A phenylalanine on a helix of the target, an archaeal VapC family toxin from a type II toxin-antitoxin system, marks the site considered here. Together with nearby valine and isoleucine side chains it forms a hydrophobic patch, bordered by acidic residues and lysines. A 76-residue minibinder covers this surface with its second and third helices and the loop between them.

The target sequence is: MEINSTVILDTDVLIDALKKGTMVKLVELFDIGITQITLYEYLRGELLIGRNAQEQKKFLEEILTVYTLNNDSVLKAGEIWSALRKEGNPLSSRDVFNAAIAITEKTPFTTQNTKHYQRLEKFGLKLISWTVLKNKIT

The starting binder is: MEEIIKAAEAFKKAYLDKAKAGVDVDLSEVEYLYSLYMQELGFYTSDYGNPEAKARKKLRRLLLKEILRAVREAQQ

This is the structural model for those sequences.
């Protein structure tokens, strides 16, 4: 993955990168994004443990791109969800929405649950291994 | 746009001066304090649909990248 290229982080990756300080190198080398779904999941966790979620929201909005769920990605999510259900191989709504946003934004997605998302590549999802990406910044 | 560049240059200089003085600079702290600094100066916005706001945010992020790189290199 080239320097200054764009990547969307799943929630597990965002949490790990912030906790371990790897976010600094990610932000330095790449254009980092998250979905609105990931922002929600992160902020609800901060609220649950009594941290200042407003301050964290502003911080993340400053250093990352937050990709929104719009009606185009809503339709894409519905298409993916329906196809997977017809195959007998459903995914959670959150996984489907994350994939749909990444697909409509034409932006690679990274997660620690790569096996979860591999079957979405046929819908146009581009996956980057978090292990590979992490090795590039350490 | 020029006020953002001047603010970022002042922030960068402050941390480069610390690094040159041998102060151990925590880059995670720099990243966070940069966001607070930009908020205090009134540059922050959550308006994702405004093209001017997007351009200003892109500029602030490019300047952050440069600051992180420069401070890291000054400490090596």

All structures here are computed models, so every effect on binding is a prediction rather than a measurement. Each variant is made from the running best, initially the starting binder, and is compared with it. Replacements always refer to binder positions.

The first variant combines Y32G, Y34F and R69D. On helix 2, Tyr32 hydrogen-bonds to target Glu55 and rests against target Phe59, while Tyr34 only grazes target Glu62. On helix 3, Arg69 lies against target Glu28. The variant greatly underperforms in silico, and no reliable binding arrangement emerges. Glycine removes an aromatic contact and may loosen the helix, and aspartate brings a negative charge toward an acidic neighbor. Either could contribute.

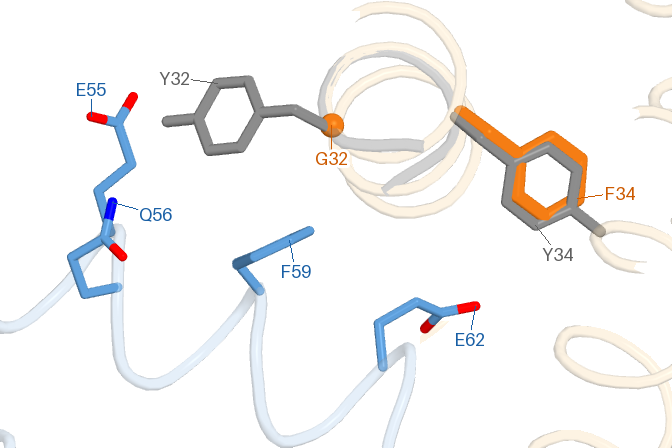
Y32G and Y34F are overlaid on the earlier pose, with old side chains in gray, new ones in orange, and target Glu55, Gln56, Phe59 and Glu62 in blue. Each close-up shows one of several predicted models, with close polar atoms joined by dashes; some don't hold up in repeat predictions, and the text doesn't count them.

M38R and R60Y approach target Glu62 from different helices. Met38 on helix 2 hardly reaches it, whereas Arg60 on helix 3 lies against it and forms a salt bridge. The pair is expected to hurt badly. The binder can no longer be placed with confidence, plausibly because tyrosine cannot replace the charge of Arg60, although M38R may share the blame.

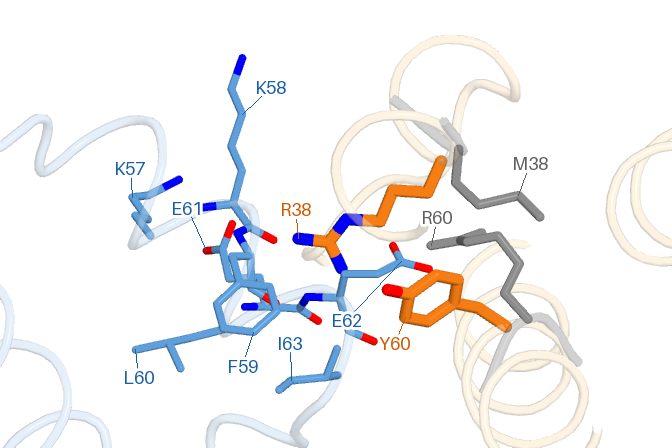
M38R and R60Y are superimposed on the earlier pose beside target residues Lys57 through Ile63.

Y32D and Y48I replace two tyrosines. Tyr32 meets target Glu55 and Phe59, and Tyr48, in the loop, hydrogen-bonds to target Glu61 and touches target Val66. In silico, this variant underperforms by a wide margin, leaving its contacts uncertain. Isoleucine has no hydroxyl to offer Glu61, and the new aspartate may be repelled by Glu55.

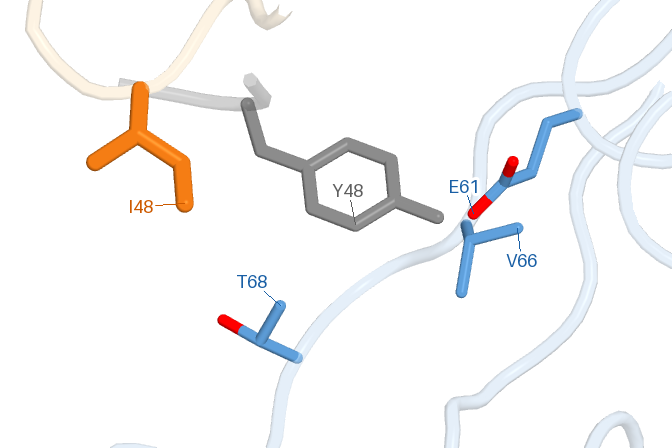
Y48I is laid onto the earlier pose near target Glu61, Val66 and Thr68.

Y32H changes the same helix 2 tyrosine, this time with R61W on helix 3, where Arg61 leans on target Ile63 and hydrogen-bonds to target Thr65. These replacements are expected to hurt severely, and the modeled complex is unreliable. Histidine may cover target Phe59 less well, while a rigid tryptophan is probably a poor substitute for a flexible, charged arginine.

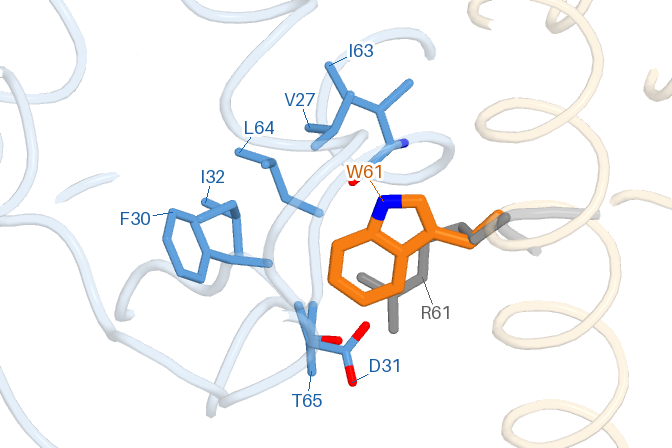
R61W appears with target Val27, Phe30, Asp31, Ile32, Ile63, Leu64 and Thr65.

The next variant pairs S28D with R60K. Ser28 on helix 2 brushes target Gly21 and Val24, and Arg60 holds the salt bridge to target Glu62. The variant underperforms heavily in silico and has no dependable placement. Lysine keeps the positive charge, so the cause may be the loss of arginine's reach and shape, a carboxylate beside the nonpolar Val24, or both.

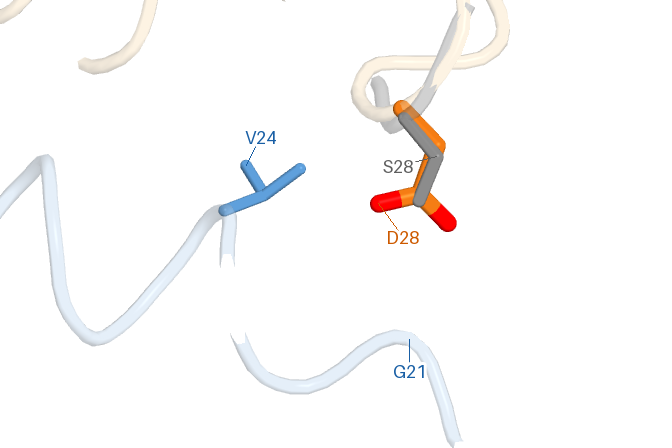
S28D is shown next to target Gly21 and Val24.

S28N changes that lightly engaged serine again, together with K54Q on helix 3, where Lys54 has no lasting contact with the target. This variant outperforms the starting binder in silico and becomes the running best, so both replacements carry forward. Asn28 settles against target Gly21 and Val24, and in the binder's loop Ser46 gains hydrogen bonds to target Lys57 and Glu61. A somewhat larger, neutral side chain may fill the space at position 28 without burying a charge. Gln54 makes no steady contact, but an indirect contribution cannot be excluded.

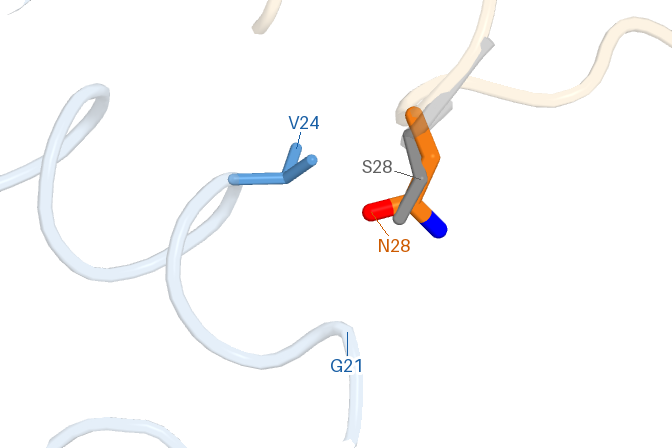
S28N is shown next to target Gly21 and Val24.

S35M, K65R and R69I span both helices. Ser35 on helix 2 sits against target Phe59 and Glu62. Lys65 on helix 3 forms a salt bridge with target Asp31 and hydrogen-bonds to target Asn4 and the backbone of target Phe30; like Arg69, it also touches target Glu28. The combination is expected to hurt greatly, with no convincing complex. Methionine may crowd a tight space, arginine may not fit the lysine's polar niche, and isoleucine removes a charge near Glu28.

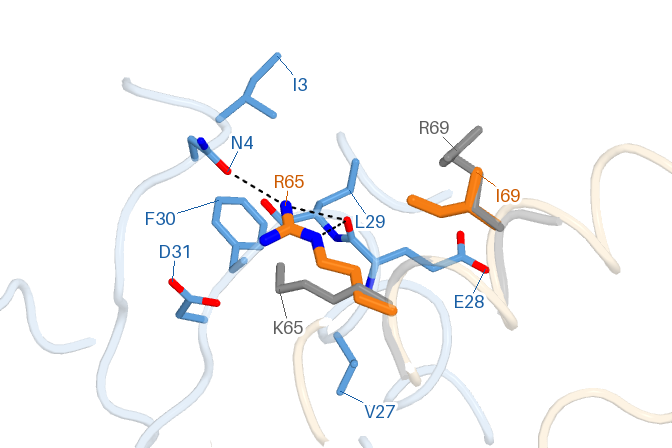
K65R and R69I are drawn with target Ile3, Asn4 and Val27 through Asp31.

Another variant carries Y44D, R61E and L68I. Tyr44 in the loop hydrogen-bonds to target Lys57 and Glu61 and rests on target Lys58. In the running best, Arg61 lies along target Glu62 to Thr65 and pairs with target Asp31, while Leu68 on helix 3 covers target Val24 and Glu28. The variant underperforms drastically in silico, and its position on the target is unresolved. Repulsion is a likely factor, since the new carboxylates would each face an acidic residue.

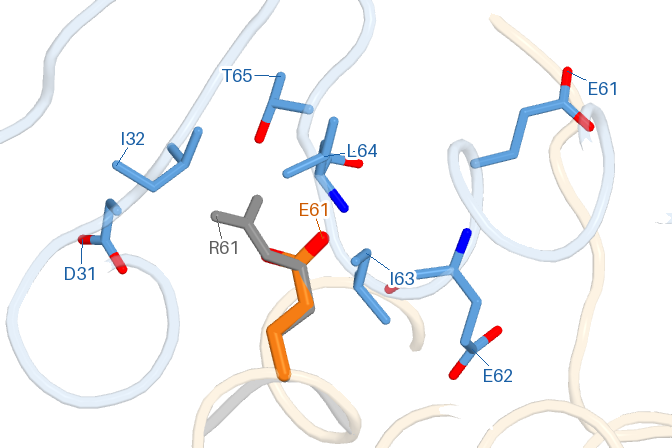
R61E is overlaid on the earlier pose among target Asp31, Ile32 and Glu61 through Thr65.

L27V, Y34R and L68Q alter Leu27 on helix 2 and Leu68 on helix 3, which both touch target Val24, along with Tyr34 at the fringe of target Glu62. Together they are expected to hurt a great deal. No trustworthy contacts can be read from the model, but shortening one leucine and making the other polar could weaken the hydrophobic cover over Val24.

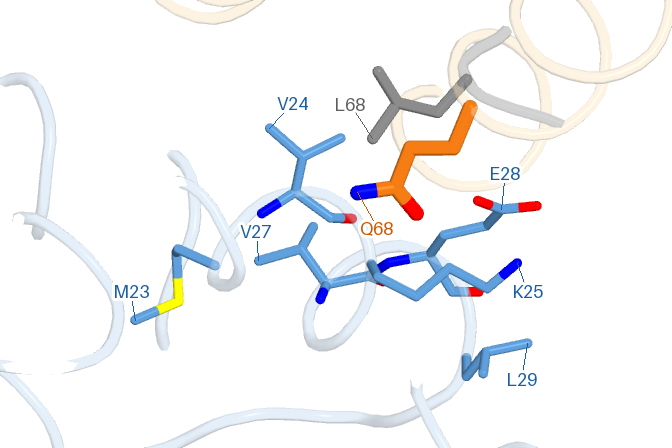
L68Q is set on the earlier pose with target Met23, Val24, Lys25, Val27, Glu28 and Leu29.

Y34E, R61Y and R72M change the peripheral Tyr34 and two helix 3 arginines. Arg61 pairs with target Asp31, and Arg72 pairs with target Glu28 while lying close to the like charge of target Lys25. In silico the variant underperforms sharply, without a reliable docked arrangement. Any relief from repulsion by Lys25 is probably outweighed by the lost salt bridges or by the added acid near target Glu62.

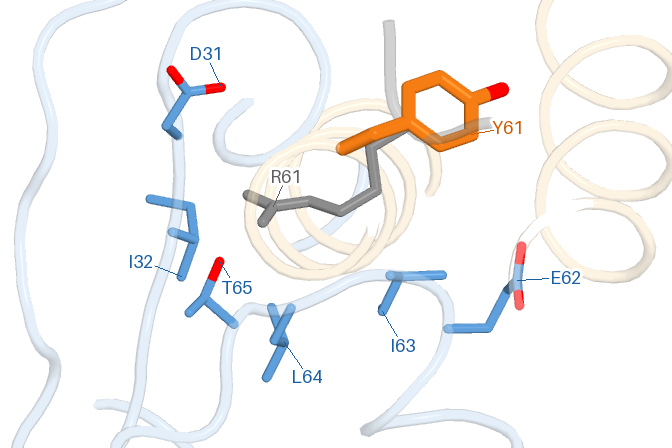
R61Y is superimposed on the earlier pose beside target Asp31, Ile32 and Glu62 through Thr65.

With L27H, R60E and R72F, the residues replaced are the leucine on target Val24 and the arginines paired with target Glu62 and Glu28, respectively. This set is expected to hurt severely, and the binder's placement becomes doubtful. Reversing the charge opposite Glu62 is a natural suspect, though its effect cannot be separated from the other two.

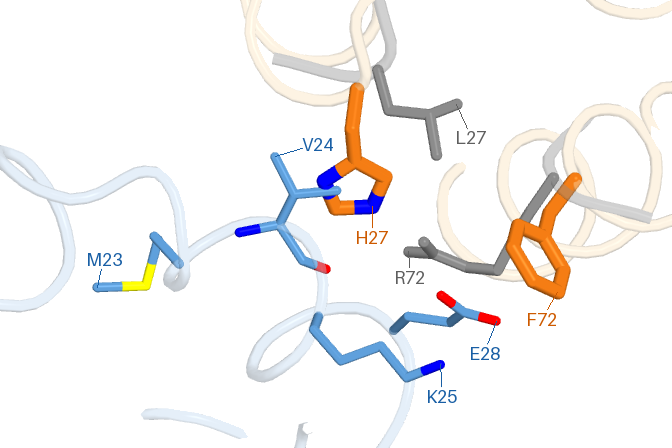
R72F and L27H are laid onto the earlier pose near target Met23, Val24, Lys25 and Glu28.

R61H and K65H replace side chains one helical turn apart, both of which form salt bridges with target Asp31. The variant underperforms the running best by a large margin in silico and yields no credible complex. Histidine is shorter and mostly uncharged at neutral pH, so it probably supplies neither the reach nor the charge of the originals.

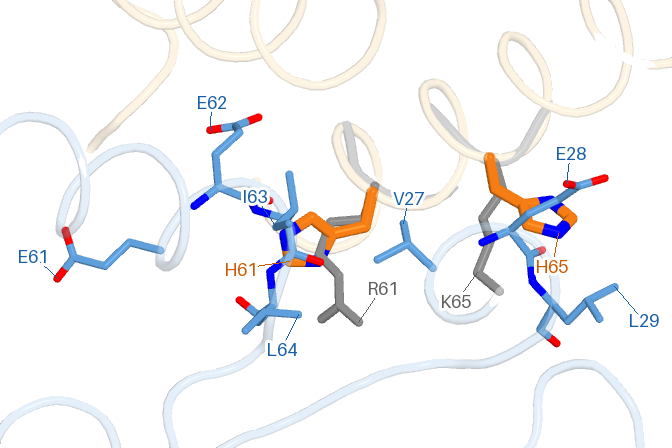
R61H and K65H are overlaid on the earlier pose with target Val27 through Leu29 and Glu61 through Leu64.

L27K, E31D and Q39M all fall on helix 2. Leu27 touches target Val24, Glu31 lies across target Val24, Phe59 and Ile63, and Gln39 rests on target Lys58. The three are expected to hurt badly, and the resulting contacts are uncertain. One plausible cost is that aspartate keeps a charge at the hydrophobic patch while offering less nonpolar chain to lay against it.

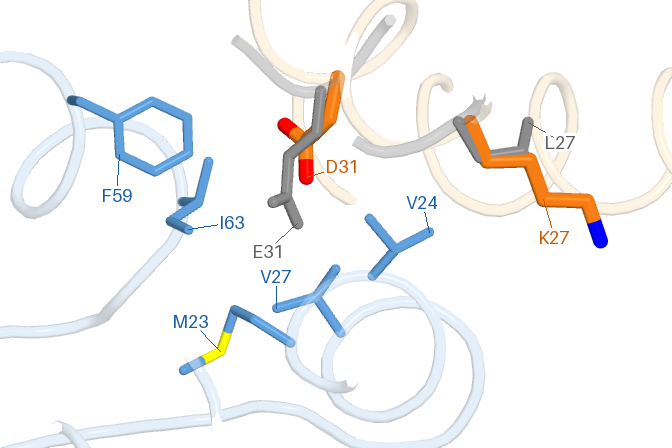
E31D and L27K appear with target Met23, Val24, Val27, Phe59 and Ile63.

Y32W and S35A change two neighbors of target Phe59, of which Ser35 also touches target Glu62. The variant underperforms in silico. Trp32 lies against target Glu55 and Phe59, and Ala35 keeps the serine's partners, so the local contacts do not explain the decline. The cost may lie in the binder's loop, where Tyr44 loses its hydrogen bond to target Lys57 and Ser46 loses those to target Lys57 and Glu61.

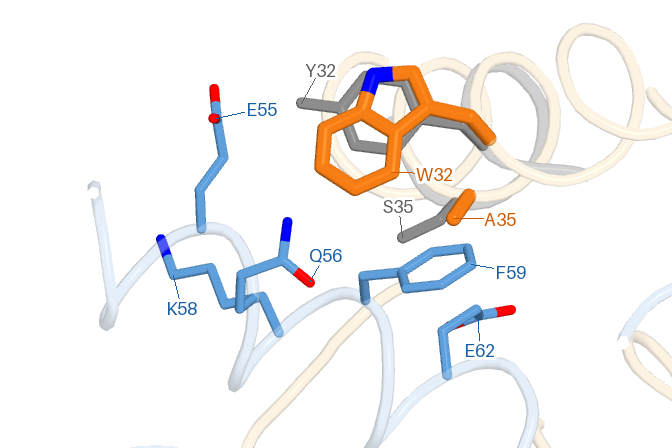
Y32W and S35A are drawn with target Glu55, Gln56, Lys58, Phe59 and Glu62.

Y44A and R61Y replace the loop tyrosine bonded to target Lys57 and Glu61 and the arginine linking target Asp31 and Thr65. The pair is expected to hurt greatly. Ala44 merely grazes target Glu62, and binder Ser46 loses its bond to target Lys57. Tyr61 hydrogen-bonds to the backbone of target Phe30 and Ile32 and touches target Asp31 and Ile63, while binder Lys65 gains contact with target Val27. These gains apparently cannot repay the loss of the loop bonds and the salt bridge.

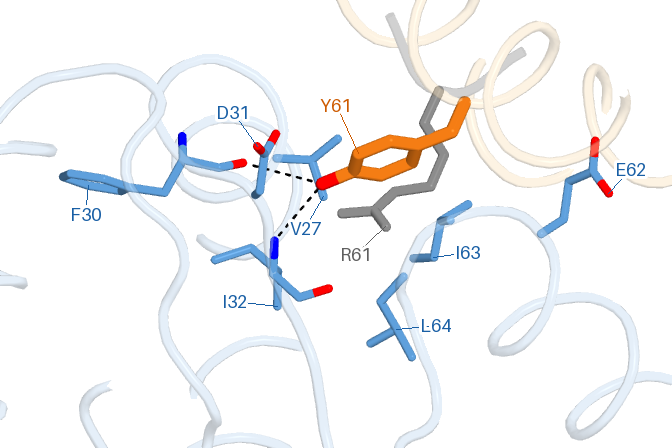
R61Y is shown among target Val27, Phe30, Asp31, Ile32, Glu62, Ile63 and Leu64.

E31M, Q39T and A53I change the glutamate over target Val24, Phe59 and Ile63, the glutamine on target Lys58, and a helix 3 alanine with no steady target contact. This combination is expected to help, and all three replacements enter the running best. Met31 keeps the glutamate's partners and also reaches target Met23 and Val27. Thr39 scarcely meets Lys58, and Ile53 stays out of the interface. Elsewhere, binder Leu64 gains contact with target Val27, and binder Arg61 bonds to the backbone of target Leu64. A flexible, nonpolar side chain on the hydrophobic patch is the likeliest explanation, although no variant isolates it.

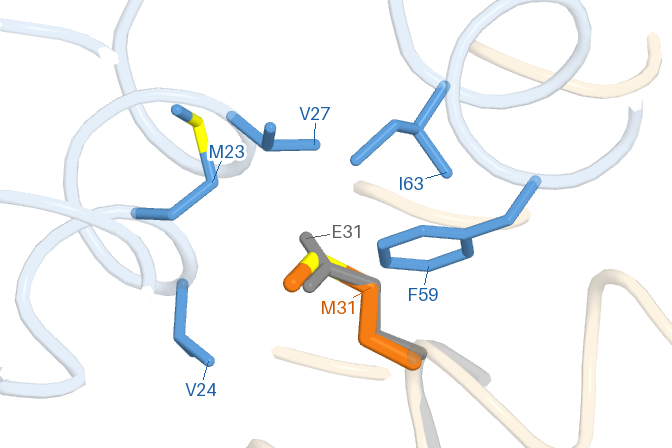
E31M appears with target Met23, Val24, Val27, Phe59 and Ile63.

L27K, K57R and L64F are made on this new background. Leu27 touches target Val24. On helix 3, binder Lys57 hydrogen-bonds to the backbone of target Glu61 and Leu64, and binder Leu64 rests on target Val27 and Ile63. In silico, the variant underperforms the running best. Lys27 still meets Val24, but Arg57 loses the backbone bonds and Phe64 keeps only Val27. Binder Met31 and Lys65 lose their respective packing and backbone bond with target Val27. New hydrogen bonds from binder Asn28 to the backbone of target Gly21, and from Lys65 to target Asn4, seem not to compensate. The bulkier side chains may disturb the fit of helix 3.

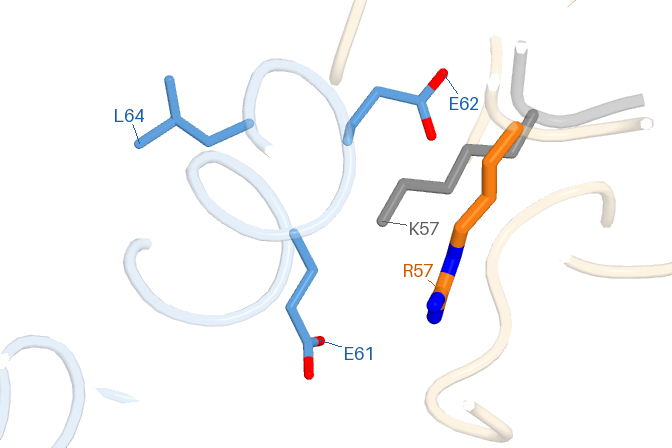
K57R is shown beside target Glu61, Glu62 and Leu64.

The best design overall therefore carries S28N, E31M, Q39T, A53I and K54Q. It far outperforms the starting binder in silico, and its interface is predicted with confidence.

Its sequence is: MEEIIKAAEAFKKAYLDKAKAGVDVDLNEVMYLYSLYMTELGFYTSDYGNPEIQARKKLRRLLLKEILRAVREAQQ

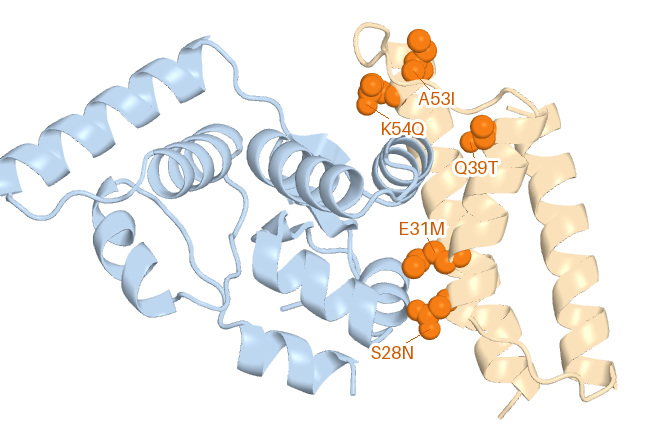
The whole final complex is shown with the target in pale blue, the binder in pale orange, and side chains that differ from the start as orange spheres.

Because the replacements come in groups, the preferences of single positions remain inferences. For this target, the predictions favor a nonpolar center, with binder Met31 and leucines at 27, 64 and 68 covering the patch formed by target Met23, Val24, Val27, Phe59 and Ile63. Beside it they favor a neutral Asn28, an aromatic Tyr32 and a small Ser35. In the binder's loop, the hydroxyl-bearing Tyr44 and Ser46 suit target Lys57 and Glu61.

Along helix 3, the predictions favor long, positively charged side chains: Arg60 for target Glu62, Lys65 for target Asp31, Arg69 and Arg72 for target Glu28, and binder Lys57 and Arg61 for the target's exposed backbone. They disfavor designs that put acidic or aromatic residues at these basic positions, strip the loop of its hydrogen bonds, or make the hydrophobic cover more polar. Even exchanges between lysine and arginine occur only in variants that underperform in silico, which suggests that side-chain shape deserves as much care as charge.